# Side-chain swaps in a minibinder for a lipocalin-like protein

The target is a lipocalin-like domain-containing protein from Bacteroidota.

Target sequence: MKNLKKVSVLAILGVFTLTSMTGCKKYEEGPAVSLKSKKSRVTNEWKIDYAYDLDDAEVITDDFLGETWVFSKDGTFTEKDNGTIDKVGTWEFISDKKIIQISIDGTGSSTDEYTILKLKSKEMWLKDKDEELHLIPAN

Starting binder sequence: PLSPAEEKAERRAARQKAIRELRKLFRQLKRMLRDVRERLAARRASGASGKKIKRDEELIKILERAIVIAFKALQKVIEADAAEQ

Predicted starting complex, target first:
């Protein structure tokens, strides 16, 4: 019996080991008015309404079908697949709250850093060097 | 317990999720390959040690093979999904 899963696991480990470099920048969550306003706007359950791959110049929205991203006030990040918890991790602001950093638990090496292009009560646009994502509230 | 129709729907949903996850993996591997190729080019231009250059060349071969394997796995799941209708 040959198992194709061995190749996928090896590739995943390689990706995670190459991307780990974030320091833990935990600032006090004290109530500055602008901090609460920005954090309150991010704190929501979001779905991806539009996704674009910058490398291949193609729309990739369908790869996120059924996926929701939950940013909790306590810094927990949860990725759901049609309502079922799929991945859990943390999120935080970095670079003077211009960037959202997302780290997924259990990988140790996976950290994504998204520049906030737009942040309104019903709209959040995130971008890194690889993709641009436009998020809207899941409900 | 699930009916036969519900079980079939669950299998199709699982295959559709696997297709989405494999497409994400395929993109991640291509991005890794891009990054290593860029690093190799910078190392060659700056006169880095032959050991570092050889290591990047070996990593590129591994990533190229992983991409082919991921693509073949994706095609197999797509074919299995189409065959069940």
């Amino acid at each position: 019996m040959k198992n194709l899963k061995k190749v996928s696991v090896l590739a995943i480990l390689g990706v995670f080991t190459l991307t780990s470099m974030t320091g833990c920048k935990k600032y006090e969550e004290g109530p500055a008015v602008s901090l609460k306003s920005k954090k309150s706007r991010v704190t929501n359950e979001w779905k991806i309404d539009y996704a674009y791959d910058l490398d291949d110049a193609e729309v990739i929205t369908d790869d996120f079908l059924g996926e929701t991203w939950v940013f909790s006030k306590d810094g927990t990040f949860t990725e759901k697949d049609n309502g079922t918890i799929d991945k859990v991790g943390t999120w935080e602001f970095i670079s003077d709250k211009k960037i959202i950093q997302i780290s997924i638990d259990g990988t140790g090496s996976s950290t994504d850093e998204y520049t906030i292009l737009k942040l309104k009560s019903k709209e959040m646009w995130l971008k890194d060097k690889d993709e641009e994502l436009h998020l809207i509230p899941a409900n | 317990p699930l009916s036969p129709a519900e079980e079939k729907a669950e299998r199709r949903a699982a295959r559709q999720k696997a297709i989405r996850e494999l497409r994400k993996l395929f993109r991640q591997l291509k991005r890794m390959l891009r990054d290593v190729r860029e690093r190799l080019a910078a190392r060659r231009a700056s006169g880095a040690s032959g050991k570092k250059i050889k290591r990047d060349e070996e990593l590129i071969k591994i990533l190229e093979r992983a991409i082919v394997i991921a693509f073949k796995a994706l095609q197999k799941v797509i074919e299995a999904d189409a065959a069940e209708q």

All structures and binding effects described here come from computation rather than experiment.

## 1. R23Y

The R23Y mutant underperforms the starting design, which serves as the template, by a wide margin in silico. Binder Arg23, on the first helix, lies against target Asp63 and forms a salt bridge with it. Tyrosine cannot supply the positive charge, which may explain why the mutant has no reliably modelled binding position.

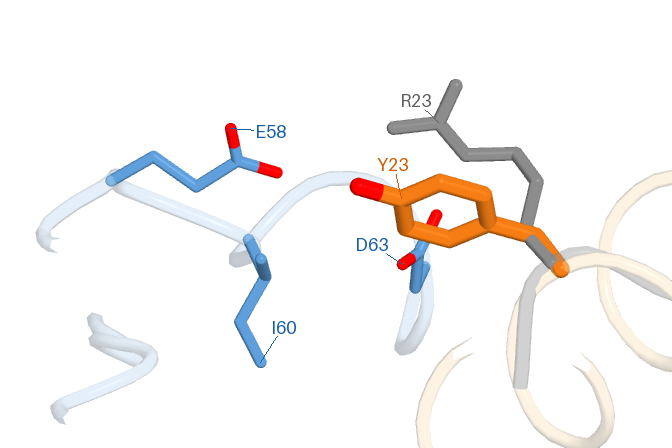
R23Y is overlaid on the template's pose near target Glu58, Ile60 and Asp63, with the old side chain gray, the new one orange and target residues blue. In every panel, a dashed line is a polar contact in that particular model; only those that persist from model to model count as bonds in the text.

## 2. K24Q

With K24Q, predicted binding is sharply reduced. Binder Lys24 rests against target Asp63 and Phe64 while its amine pairs with Glu67. Glutamine is shorter and neutral, so it probably cannot fill that role, and the mutant's placement is uncertain.

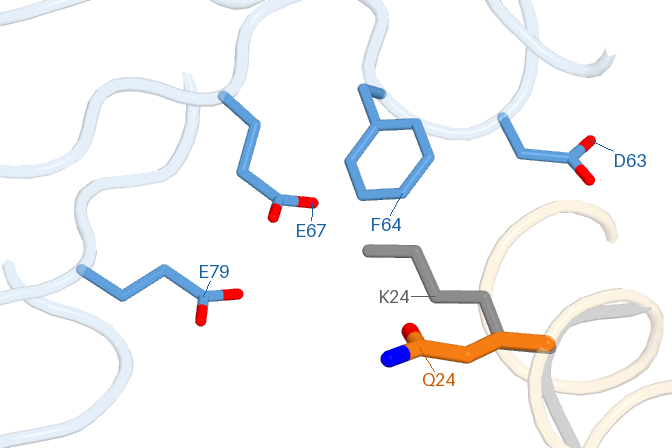
K24Q is overlaid on the template's pose beside target Asp63, Phe64, Glu67 and Glu79.

## 3. L25K and R27Y

Combining L25K and R27Y gives a mutant that ranks far lower. Binder Leu25 has no consistent target contact, whereas Arg27 touches target Ile60 and forms a salt bridge with Asp63. Losing that bridge is a plausible cause, but the mutant cannot be placed reliably and the swaps are not tested separately.

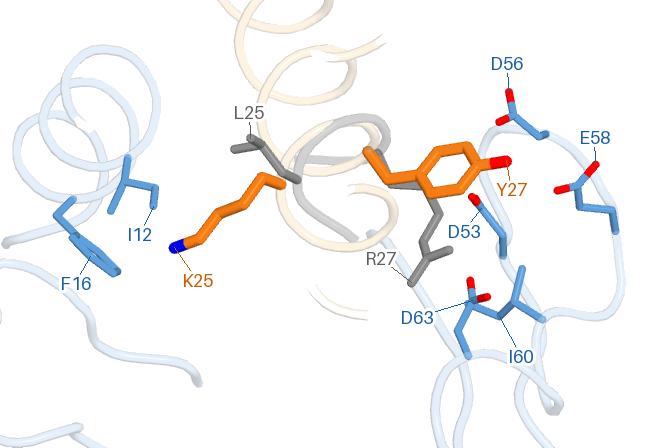
R27Y and L25K are overlaid on the template's pose, with target residues including Asp53, Ile60 and Asp63.

## 4. K76L

Predicted binding is essentially unchanged by K76L. Binder position 76 lies on the second helix, where neither lysine nor leucine keeps contact with the target. The pose shifts to no advantage, and the template stays as it is.

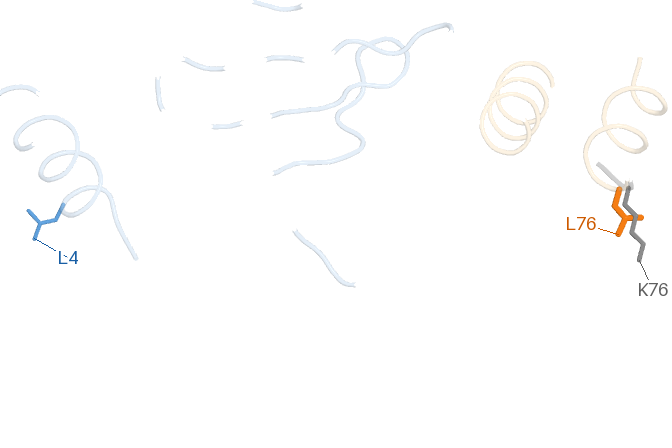
K76L is shown with target Leu4.

## 5. K24N and L29K

The mutant carrying K24N and L29K falls far below the template in silico. Binder Leu29 has no regular target partner, but asparagine at 24 removes the charge that pairs with target Glu67. As with K24Q, no dependable pose emerges. This fits a need for lysine's length and charge, although L29K may contribute.

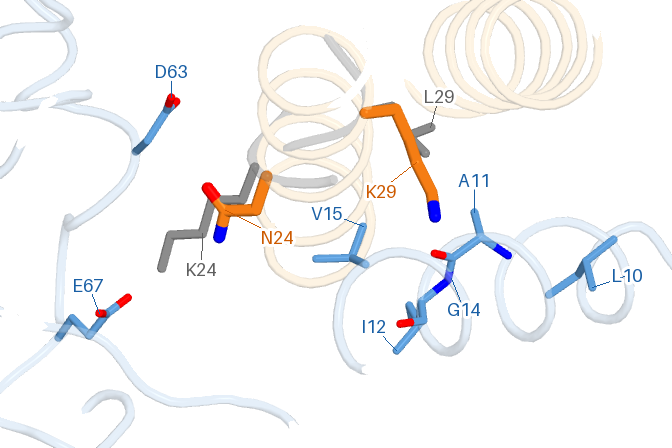
K24N and L29K are overlaid on the template's pose, with target residues including Val15, Asp63 and Glu67.

## 6. Q28Y

Q28Y ranks about level with the template. Binder Gln28, on the first helix, has no lasting target contact. In a shifted pose, the tyrosine leans on target Lys2 and hydrogen-bonds to its backbone. These added contacts bring no predicted gain, and the swap is not kept.

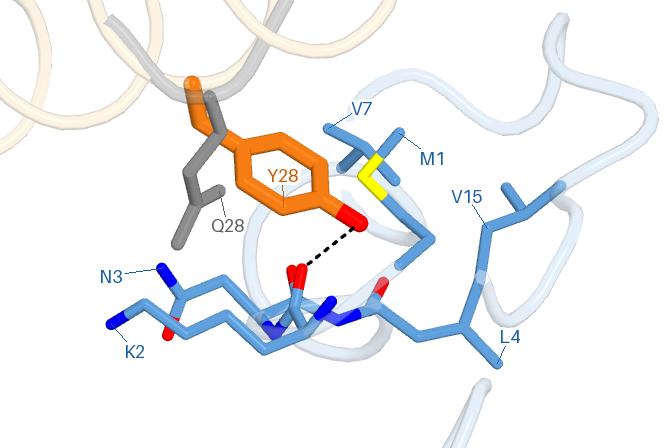
Q28Y is shown with target Met1, Lys2, Asn3, Leu4, Val7 and Val15.

## 7. K17H, R23Q and L29K

Together, K17H, R23Q and L29K reduce predicted binding. In the template, binder Lys17 forms salt bridges with target Asp81 and Asp86, Arg23 pairs with Asp63, and Leu29 has no steady partner. Glutamine is neutral and histidine mostly so, which suggests that lost charge pairing is responsible. The mutant's pose is unresolved, and no single swap can be blamed.

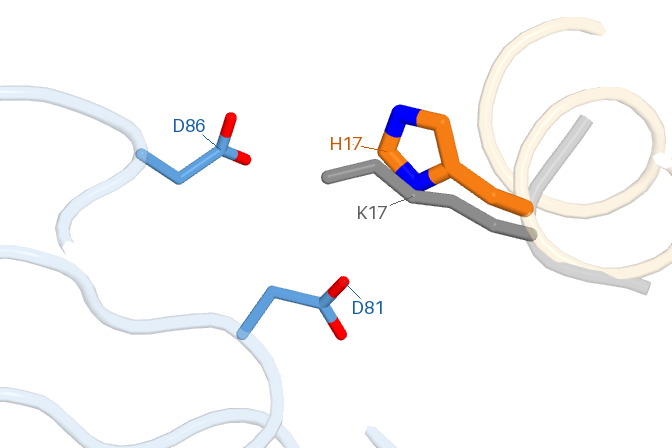
K17H is overlaid on the template's pose beside target Asp81 and Asp86.

## 8. R12H, F26H and R31Y

The mutant with R12H, F26H and R31Y outperforms the template in silico. Binder positions 12 and 26 make no sustained target contact before or after. Binder Arg31 forms salt bridges with target Asp53 and Glu131 and touches Asp130. Its replacement, tyrosine, hydrogen-bonds to Asp53 and Glu131 and lies against both, as well as Asp55 and Asp130.

The pose also shifts: binder Arg27 gains contact with target Asp53 and a salt bridge to Glu131, and binder Glu38 pairs with target Lys129. A broad ring with a hydroxyl donor may suit this acidic patch, though its effect is not isolated. All three swaps enter the template.

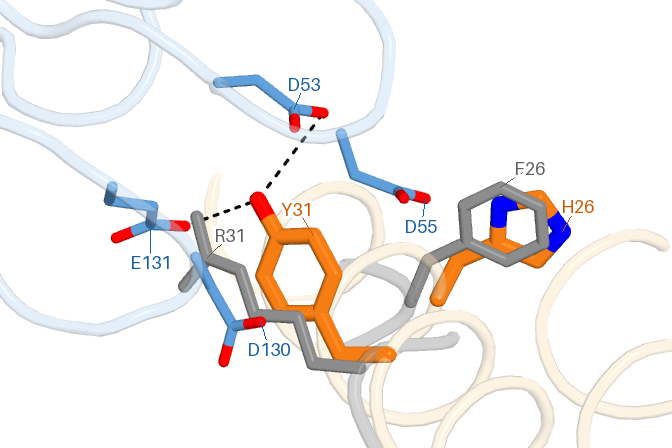
R31Y and F26H are shown with target Asp53, Asp55, Asp130 and Glu131.

## 9. E21K

E21K ranks far below the new template. Binder Glu21 sits close to the like charges of target Glu67, Glu79 and Asp86, so lysine might seem a natural fit. Yet the mutant has no well-defined pose, and the template's contacts do not explain the loss.

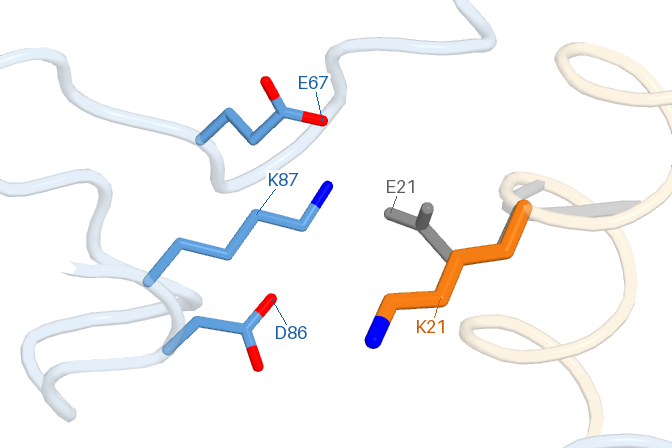
E21K is overlaid on the template's pose beside target Glu67, Asp86 and Lys87.

## 10. L22Y

L22Y leaves predicted binding about the same. Neither leucine nor tyrosine at binder position 22 engages the target consistently. Elsewhere, binder Lys17 loses its salt bridge to target Asp81 without evident cost. The swap is not carried forward.

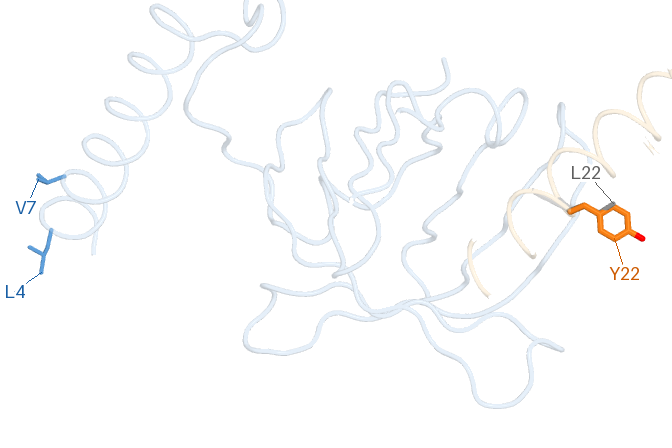
L22Y is shown with target Leu4 and Val7.

## 11. L25A and R27A

Predicted binding drops steeply with L25A and R27A. In the current template, binder Leu25 touches target Leu13, while Arg27 lies along Asp53 and Ile60 and bridges to Asp63 and Glu131. Alanine is probably too small to preserve these interactions, and the mutant's position is uncertain. As in mutant 3, the two sites change together, so their contributions remain entangled.

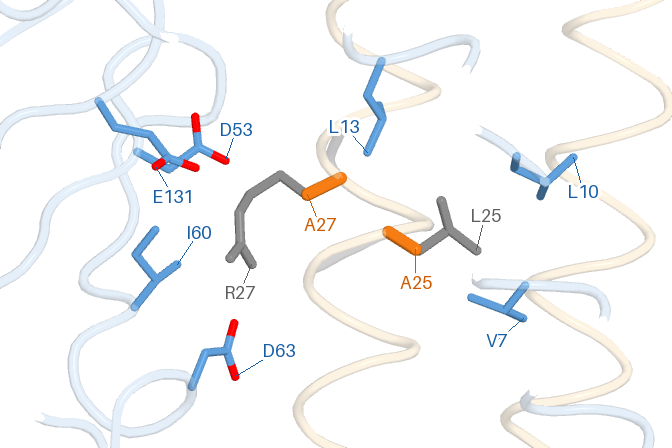
R27A and L25A are overlaid on the template's pose, with target residues including Leu13, Asp53, Ile60, Asp63 and Glu131.

## 12. K30Y

The K30Y mutant underperforms heavily in silico. Binder Lys30 forms a salt bridge with Asp56 in a target loop, and with tyrosine there the complex cannot be modelled reliably. Although tyrosine is accommodated next door at 31, this site appears to need the charge.

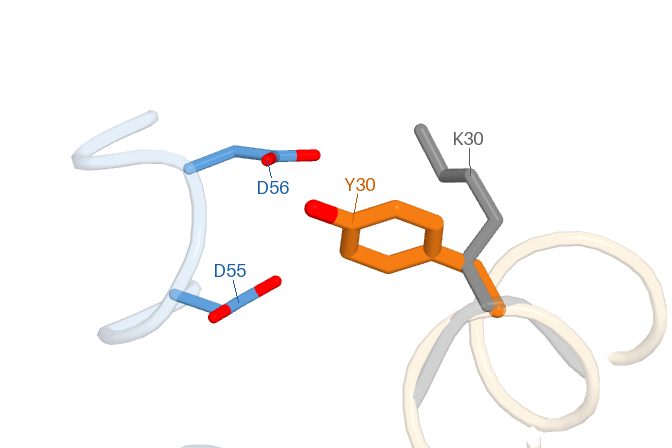
K30Y is overlaid on the template's pose beside target Asp55 and Asp56.

## 13. R34I

R34I ranks much lower than the template. Binder Arg34 pairs with target Asp55 and Asp130, despite lying near the positive Lys129. Isoleucine would remove that repulsion, but it offers the carboxylates neither charge nor hydrogen bonds. The lost attraction probably matters more, and no trustworthy pose results.

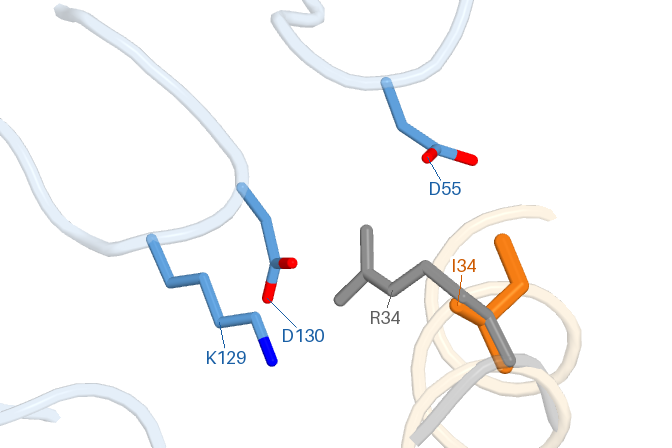
R34I is overlaid on the template's pose beside target Asp55, Lys129 and Asp130.

## 14. K17R, E21K and A45G

Predicted binding is greatly reduced when K17R, E21K and A45G are combined. Arginine retains the charge that binder Lys17 presents to target Asp81 and Asp86, and binder Ala45 has no regular target contact. E21K alone already causes a large loss and could account for this poorly defined complex, so little is learned about the other swaps.

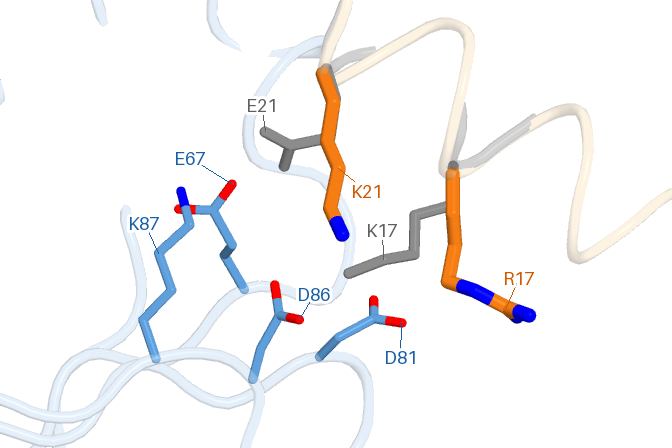
K17R and E21K are overlaid on the template's pose beside target Glu67, Asp81, Asp86 and Lys87.

## 15. Q28K

With Q28K, predicted binding is improved. Binder Gln28 only grazes target Glu131, whereas lysine forms a salt bridge with Asp112. The pose shifts, and binder Arg34 no longer rests against target Asp55. Tyrosine at 28 made no difference in the earlier template, so the gain plausibly comes from bringing a positive charge to another carboxylate. Q28K joins the template.

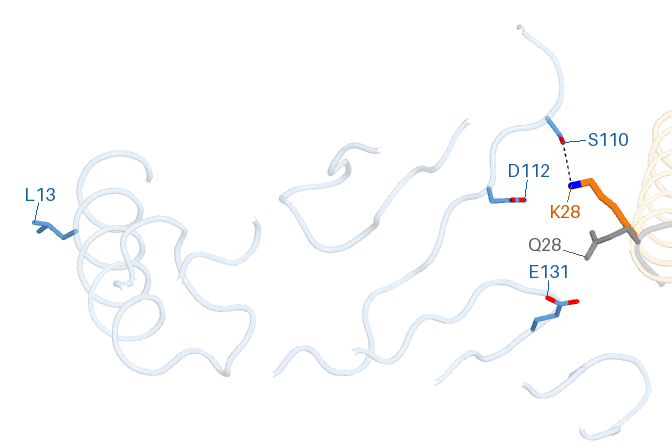
Q28K is shown with target Leu13, Ser110, Asp112 and Glu131.

## 16. R39E and K76L

The mutant pairing R39E with K76L ranks higher than the template. Binder positions 39 and 76, on the first and second helices, make no persistent target contact before or after. The pose shifts, but the contacts do not explain the gain. K76L alone made no difference in the starting design, which hints at R39E without proving it, since the template has changed. Both swaps are kept.

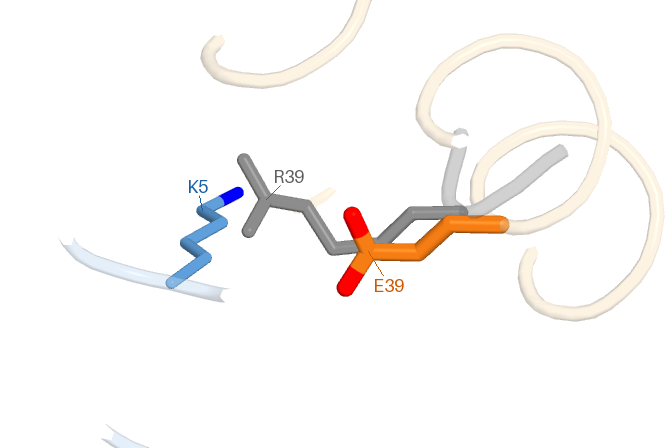
R39E is shown with target Lys5.

## The resulting design

Mutant 16 is the best design overall, carrying R12H, F26H, Q28K, R31Y, R39E and K76L. It ranks far above the start, and its interface is predicted with confidence.

Final binder sequence: PLSPAEEKAERHAARQKAIRELRKLHRKLKYMLRDVREELAARRASGASGKKIKRDEELIKILERAIVIAFKALQLVIEADAAEQ

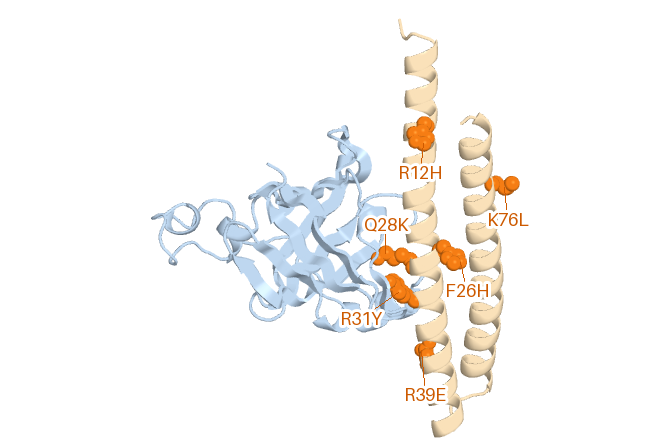
The final complex shows the target in pale blue, the binder in pale orange and side chains that differ from the start as orange spheres.

## What the target wants from a binder

The predictions favor a helix that presents long, positive side chains to the target's acidic surface. Binder Lys17 and Arg20 serve target Asp81, with Lys17 also reaching Asp86. Binder Arg23, Lys24 and Arg27 gather around target Asp63, with Lys24 bridging to Glu67 and Arg27 to Glu131. Farther along, binder Lys30 pairs with target Asp56, and Arg34 with Asp55 and Asp130.

At binder position 31, the favored designs have a tyrosine that combines packing with hydrogen bonds to target Asp53 and Glu131. Lysine is favored at 28, although its bridge to target Asp112 is not evident in the final model. Acidic binder residues have a place too: in that model Asp35 and Glu38 pair with target Lys129, and Glu21 with Lys87.

The predictions argue against the uncharged replacements tried at binder positions 23, 24, 30 and 34, and less directly at 17 and 27. They also disfavor lysine at 21, however inviting the neighboring acids look.